# Side-chain swaps in a minibinder against a murein endopeptidase

The target is the penicillin-insensitive murein endopeptidase of *Pseudoduganella*.

Target sequence: MEPLSQLQPHDSRSYFMLPQAPEEAGYYVHGTPPNGGGQYAHPAMMTMILFVEREWANIDHRKFGVGNISLANGPEYKKHESHKNGLQVDIRPIRKDGRREAVYWYQADDYDQVATGKLIALFHAYPGVHRILFNDKHASPFVTPFKDHDHHFHVELTV

Starting binder sequence: MTKTEQTKANRKEAEAFFDHYERLYEEAEARGDAEGMLRVEEEQDRAMLDLTDRLMRASRAVKQ

The predicted pose of the binder on its target:
């Protein structure tokens, strides 16, 4: 039996924090607050991320970056009215060099448009995804442009 | 122009693009012009493809 101090963090909603980049995961983590403080996920969001990362790992060696989901207990981010119900997530586009850093879609030598389009398609195909915001319309037919979505795409899940 | 300078220029152009259409949308909304709001969205959609082509080409033109 594991000590309670080693249990996965969870909040008053019983939302768990996204596992912080397990060794074999197809994703890496980033975001504010650091150390997963903004990555408490509704159970359906957790299932989607973990399903997509397994599908992604089967087709590409590069990890995708998972950013903000929701703060513990669901308070509103000061600058983000959304991202409080744990059903929205920010995902970084894929870099050609596989570095675990942000990239803008208009950094043509660094941004992998084809790979990013494949990743978006995996999220889009997941049941209950109703909107994906991203400004590179050539990456995917499934995106809606929206201000400030140049270095991440935003996935919204309904339950 | 360096890659860093080109990226900054692209960011400014993208920001100005969204600010421009946001203003046009808000102006139509303020006068209650629902058809005008739709026209702004349609125009933005067409212009967005042109913007993405231009910014990607500008980035590719920088060798260093």
């Amino acid at each position: 039996m594991e000590p309670l101090s080693q249990l996965q963090p969870h909040d008053s909603r019983s939302y768990f924090m996204l596992p912080q980049a397990p060794e074999e995961a197809g994703y890496y983590v980033h975001g504010t607050p650091p150390n997963g403080g903004g990555q408490y996920a509704h159970p359906a969001m957790m299932t989607m991320i973990l399903f997509v990362e397994r599908e992604w790992a089967n087709i590409d060696h590069r990890k995708f970056g998972v950013g903000n989901i929701s703060l513990a207990n669901g308070p509103e981010y000061k600058k983000h009215e959304s991202h409080k119900n744990g059903l929205q997530v920010d995902i970084r586009p894929i870099r050609k060099d596989g570095r675990r850093e942000a990239v803008y879609w208009y950094q043509a030598d660094d941004y992998d448009q084809v790979a990013t389009g494949k990743l978006i398609a995996l999220f889009h195909a997941y049941p209950g995804v109703h909107r994906i915001l991203f400004n590179d319309k050539h990456a995917s037919p499934f995106v809606t442009p929206f201000k400030d979505h140049d270095h991440h795409f935003h996935v919204e899940l309904t339950v | 122009m360096t890659k860093t300078e080109q990226t900054k220029a692209n960011r400014k152009e993208a920001e100005a693009f969204f600010d421009h259409y946001e203003r046009l949308y808000e102006e139509a909304e303020a006068r209650g012009d629902a058809e005008g709001m739709l026209r702004v969205e349609e125009e933005q959609d067409r212009a967005m493809l042109d913007l993405t082509d231009r910014l990607m080409r500008a980035s590719r033109a920088v060798k260093q």

All structures and binding effects described here are computed predictions, not experimental findings.

## 1. L49Y

The first design replaces Leu49, on the binder's second helix, which rests against target Lys137. Relative to the starting sequence, predicted binding is essentially unchanged. Tyrosine also reaches target His138, while binder Thr52 trades its hydrogen bond to that histidine for packing, so gain and loss may cancel. The swap is not kept.

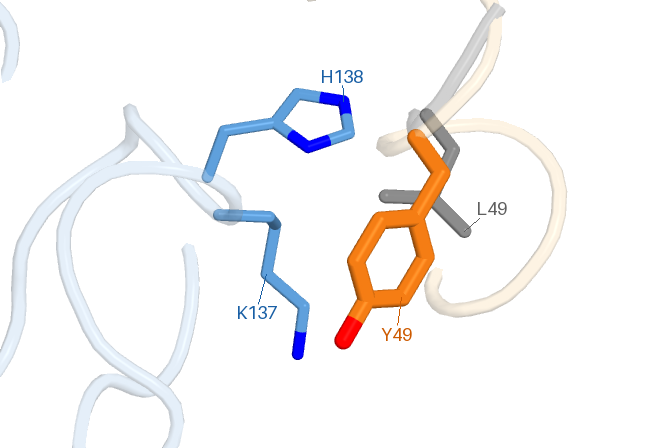
L49Y beside target Lys137 and His138, with the old side chain gray, the new one orange and target residues blue. Throughout, dashed lines are the polar contacts of just the one model drawn; the text counts only contacts that most of the models share.

## 2. E22R

Glu22, on the binder's first helix, forms a salt bridge with target Lys147. In silico, E22R should lower affinity for the target. No reliable pose emerges, but arginine plausibly turns an attraction into repulsion between positive charges. The starting sequence remains the working design.

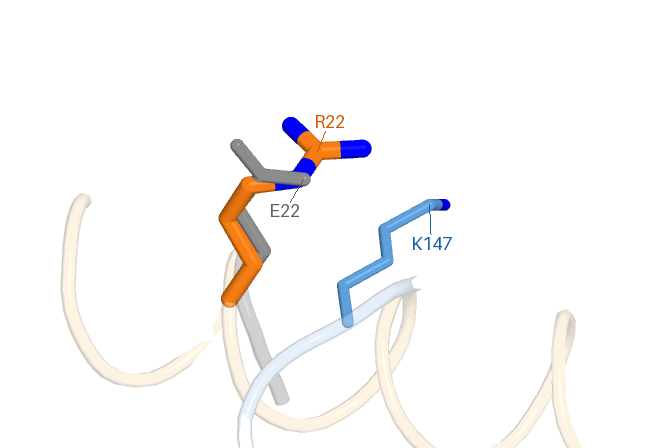
E22R beside target Lys147.

## 3. T52V

Binder Thr52 lies against target Trp105 and hydrogen-bonds to His138. The binder with T52V is a stronger predicted hit than the working design, and takes its place. Valine contacts target Trp105, Asp136 and His138. It keeps threonine's branched shape with a methyl in place of the hydroxyl, suggesting that nonpolar packing is worth more here than the hydrogen bond.

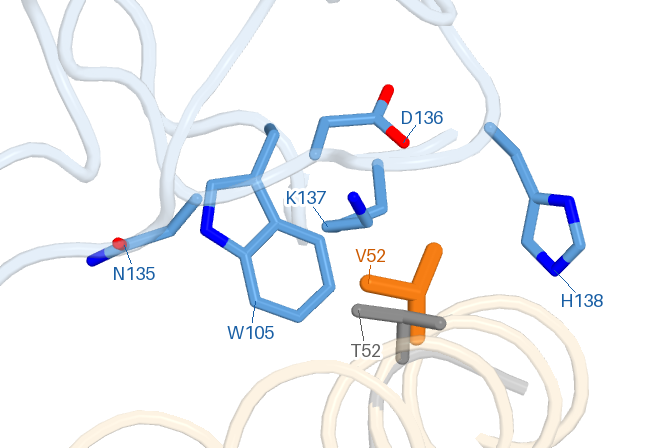
T52V among target Trp105, Asn135, Asp136, Lys137 and His138.

## 4. M48T, V52T and S59G

Binder Met48 touches target Trp105, Asn135, Lys137 and Pro145, Val52 sits against Trp105, Asp136 and His138, and Ser59 hydrogen-bonds to the target backbone at Tyr106 and Ala108. With all three swapped, predicted binding goes down. Thr48 retains only target Lys137 and Pro145, Thr52 loses Asp136, and Gly59 loses the hydrogen bonds. Any of these could contribute, and none is kept.

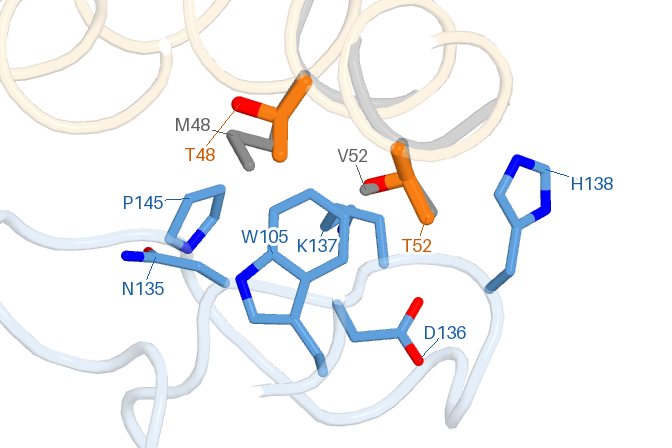
V52T and M48T near target Trp105, Asn135, Asp136, Lys137, His138 and Pro145.

## 5. R60G

Arg60, late in the binder's second helix, only grazes target Ala108. When R60G is introduced, the modelled complex is much weaker. Glycine makes no lasting contact, but so small a loss hardly explains the result. Its flexibility may instead destabilize the helix. Arg60 stays.

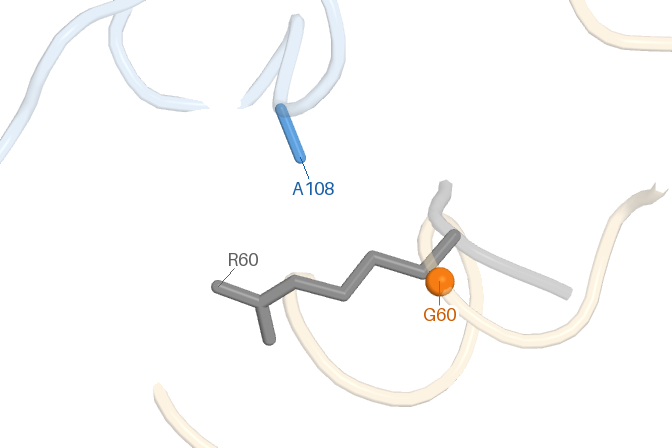
R60G beside target Ala108.

## 6. N10V, F18W and M56E

Binder Asn10 meets target Tyr106, Phe18 lies across Asn135 and the Pro145 to Lys147 stretch, and Met56 nestles among Trp105, Ala108 and Tyr111. With these swaps, the binder's predicted hold loosens sharply, and the design is dropped. Its placement is uncertain. A charge in methionine's largely nonpolar site could be costly, though the other swaps may share the blame.

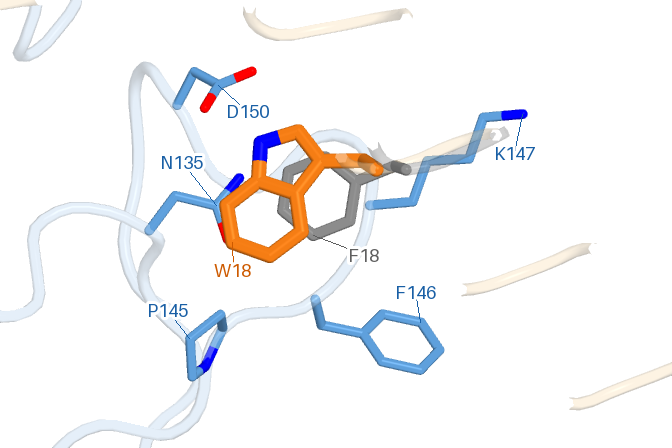
F18W, overlaid on the earlier design's pose, near target Asn135, Pro145, Phe146, Lys147 and Asp150.

## 7. M56W

Here binder Met56 alone changes, in its site against target Trp105, Ala108 and Tyr111. Relative to the working design, predicted binding deteriorates greatly. There is no dependable structure to inspect, but a rigid indole may not fit where a slender, flexible methionine does. Met56 is retained.

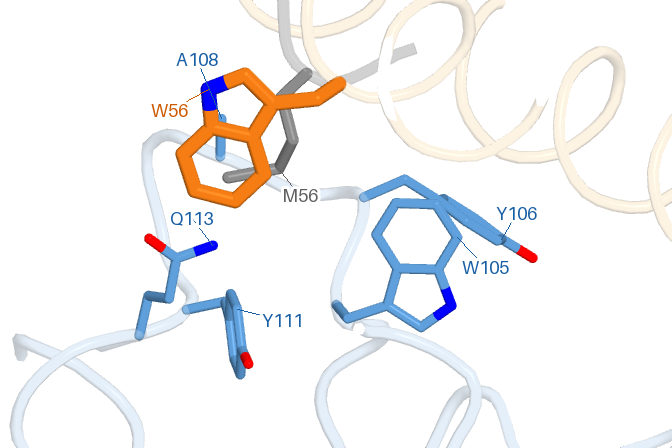
M56W among target Trp105, Tyr106, Ala108, Tyr111 and Gln113.

## 8. S59R

Binder Ser59 sits close against a target loop, hydrogen-bonded to the backbone of Tyr106 and Ala108. In silico, S59R should lower affinity severely. The binder cannot be placed with confidence. Arginine probably crowds the loop while removing the hydroxyl suited to those bonds, and the swap is discarded.

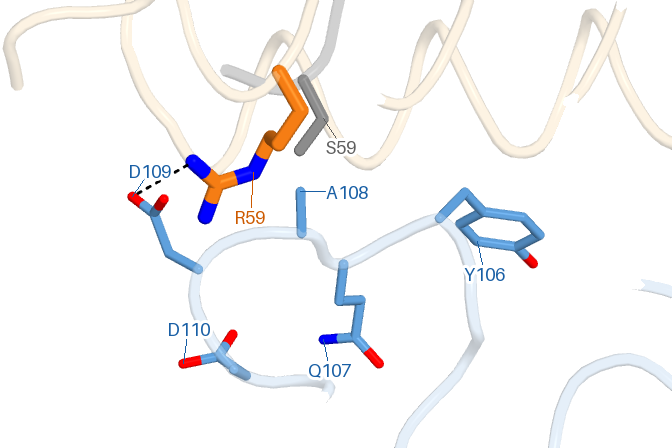
S59R against the target loop from Tyr106 to Asp110.

## 9. N10D, E22I and M48R

Binder Asn10 touches target Tyr106, Glu22 pairs with Lys147, and Met48 spans Trp105, Asn135, Lys137 and Pro145. The binder with these swaps is a far weaker predicted hit than the working design and is set aside. Its pose is unresolved. Losing the salt bridge and placing arginine near target Lys137 are both plausible costs, but neither is isolated.

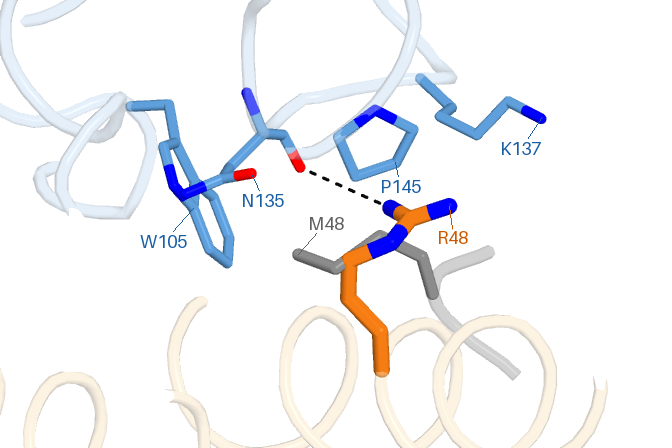
M48R near target Trp105, Asn135, Lys137 and Pro145.

## 10. L49P and M56W

Binder Leu49 contacts target Lys137 and His138, with a backbone hydrogen bond to the latter, while Met56 meets Trp105, Ala108 and Tyr111. For this pair of swaps, predicted binding goes down steeply, leaving no trustworthy pose. Proline tends to break helices, but M56W is already very damaging alone, so proline's share is unknown. Neither is kept.

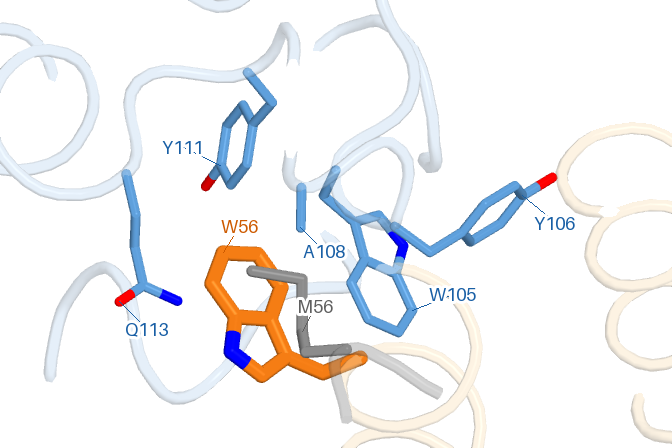
M56W beside target Trp105, Tyr106, Ala108, Tyr111 and Gln113.

## 11. M48S and L49Y

Binder Met48 reaches target Trp105, Asn135, Lys137 and Pro145, and its neighbor Leu49 lies along Lys137 and His138. When M48S and L49Y are introduced, the modelled complex is tighter, and this becomes the working design.

Ser48 touches only target Pro145, while Tyr49 preserves leucine's contacts. Binder Gln44 now meets Pro145 and hydrogen-bonds to its backbone, perhaps because the smaller serine lets the helix settle closer. L49Y was neutral earlier, which hints at a role for serine, but that comparison preceded T52V and the swaps may cooperate.

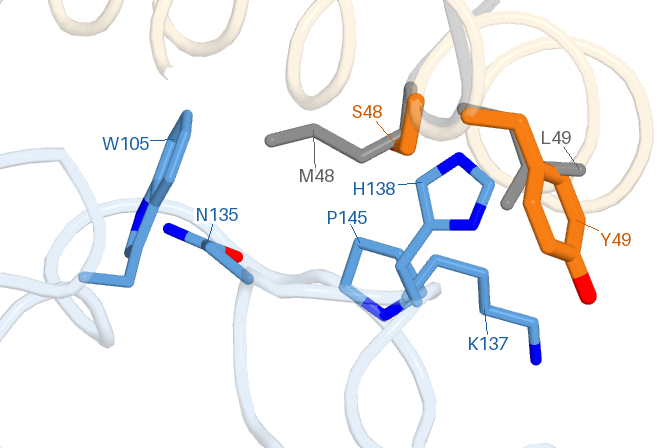
M48S and L49Y near target Trp105, Asn135, Lys137, His138 and Pro145.

## 12. F18H, E22D and L51F

Binder Phe18 contacts target Asn135, Pro145 and Lys147, Glu22 bridges to Lys147, and Leu51 leans on Trp105. With these swaps, the predicted hold is about the same, and the working design stands. His18 gains a hydrogen bond to target Asn135, the shorter Asp22 scarcely reaches Lys147, and Phe51 remains on Trp105. The new bond may offset the lost salt bridge.

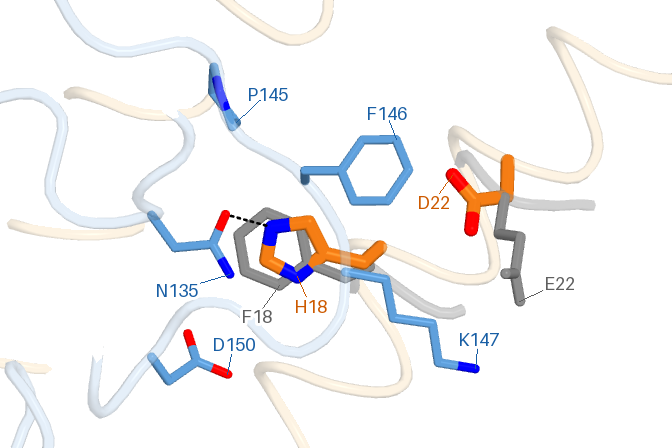
F18H and E22D near target Asn135, Pro145, Phe146, Lys147 and Asp150.

## 13. F18S and D53L

Binder Phe18 covers target Asn135, Pro145 and Lys147, and Asp53 hydrogen-bonds to His138. Relative to the working design, predicted binding deteriorates. Ser18 reaches only target Lys147, and Leu53 touches His138 without the hydrogen bond. Either loss could account for the decline, and neither swap is carried forward.

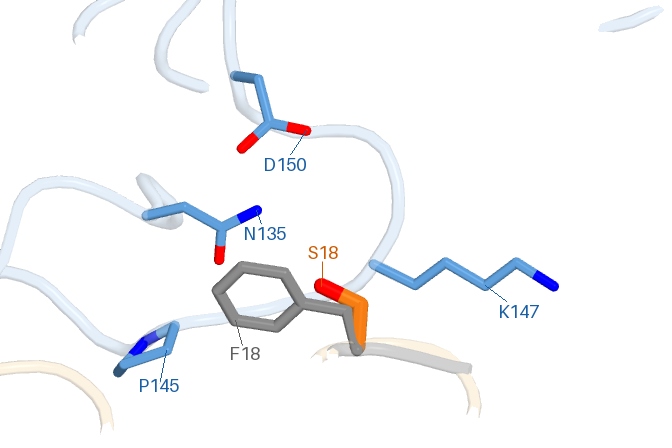
F18S near target Asn135, Pro145, Lys147 and Asp150.

## 14. E22L, Y49V and L55M

Binder Glu22 pairs with target Lys147, Tyr49 lies against Lys137 and His138, and Leu55 touches Trp105. In silico, these swaps should lower affinity greatly. The replacements still touch those partners, but the salt bridge and position 49's backbone hydrogen bond disappear, and binder Ser59 loses its grip on target Ala108. The penalty may be cumulative, and the design is dropped.

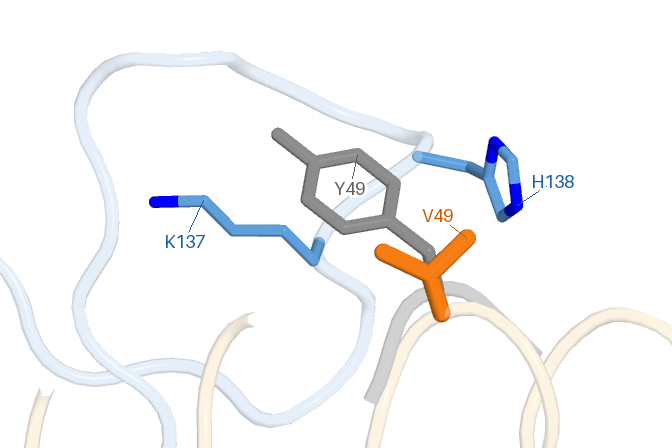
Y49V beside target Lys137 and His138.

## 15. F18H, Q44L and Q64N

Binder Phe18 rests on target Asn135, Pro145 and Lys147, Gln44 hydrogen-bonds to the Pro145 backbone, and the terminal Gln64 has no stable partner. The binder with these swaps is a stronger predicted hit and becomes the working design.

His18 again hydrogen-bonds to target Asn135, this time with Glu22's salt bridge intact. Leu44 gives up its predecessor's hydrogen bond but offers a nonpolar surface to target Pro145, and Asn64 stays free. The contacts point toward positions 18 and 44 without separating their effects.

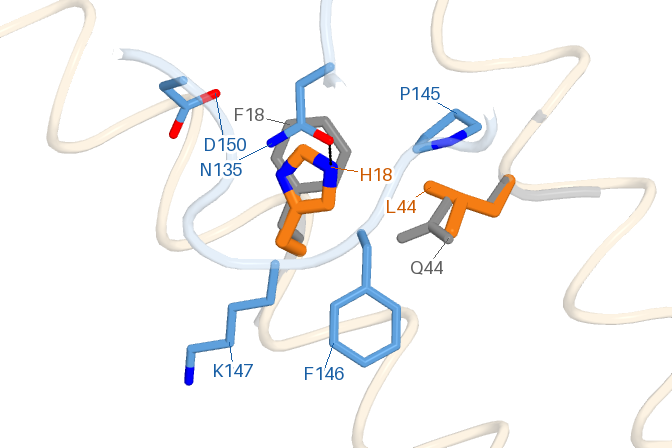
F18H and Q44L near target Asn135, Pro145, Phe146, Lys147 and Asp150.

## 16. L51F, V52T and K63L

Binder Leu51 and Val52 both touch target Trp105, with Val52 also meeting Asp136 and His138, while Lys63 makes no persistent contact. For this combination, predicted binding goes down sharply, and it is not kept. Phe51 stays on Trp105 and Leu63 remains unengaged, but Thr52 loses target His138, and binder Asp53 loses its hydrogen bond to that residue. This fits the earlier preference for valine, although the other swaps may contribute.

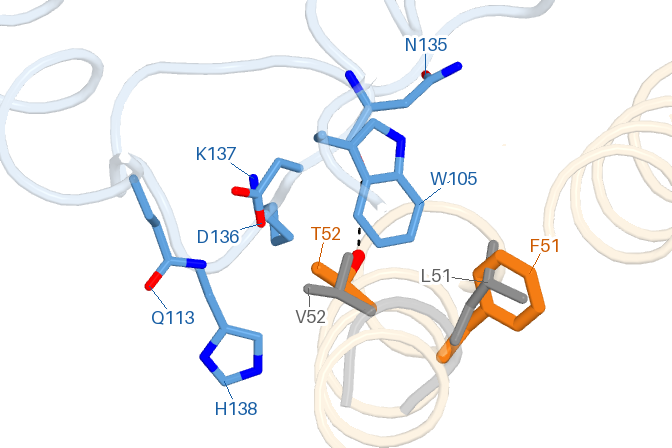
V52T and L51F near target Trp105, Gln113, Asn135, Asp136, Lys137 and His138.

## The final design and the target's preferences

Design 15 is the best overall and is predicted to bind far better than the start. It carries F18H, Q44L, M48S, L49Y, T52V and Q64N.

Final binder sequence: MTKTEQTKANRKEAEAFHDHYERLYEEAEARGDAEGMLRVEEELDRASYDLVDRLMRASRAVKN

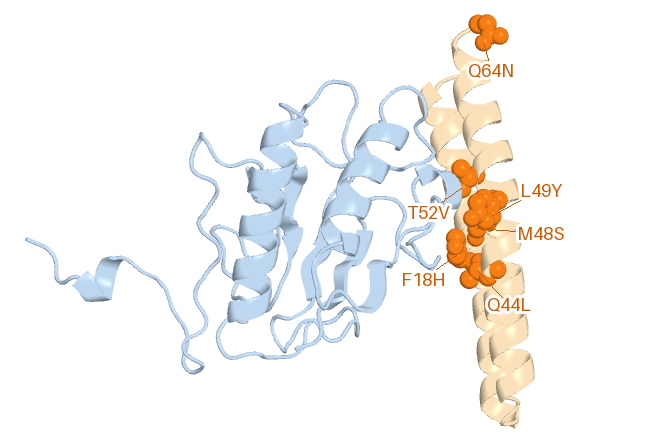
The final complex, with the target pale blue, the binder pale orange and side chains that differ from the start as orange spheres.

The predictions favor a nonpolar patch on the binder's second helix, where Leu51, Val52, Leu55 and Met56 gather around target Trp105. Single swaps support valine over threonine at 52 and methionine over tryptophan at 56. Farther along, they favor a small hydrogen-bonding serine at 59, against the target backbone, and arginine over glycine at 60.

Polar contacts surround this patch. Binder Asp19 and Glu22 pair with target Lys147, Asp45 with Lys137, and Lys3 with Asp109, while His18 hydrogen-bonds to Asn135 and Asp53 to His138. The binder's first helix also cradles target Tyr106. Histidine at 18, leucine at 44 and a small serine at 48 beside Tyr49 are favored, but only on the evidence of combined swaps.

The predictions disfavor bulky residues at binder positions 56 and 59, a positive charge facing target Lys147, and glycine late in the second helix. They also suggest keeping an acidic side chain at 22 that is long enough to reach its lysine partner.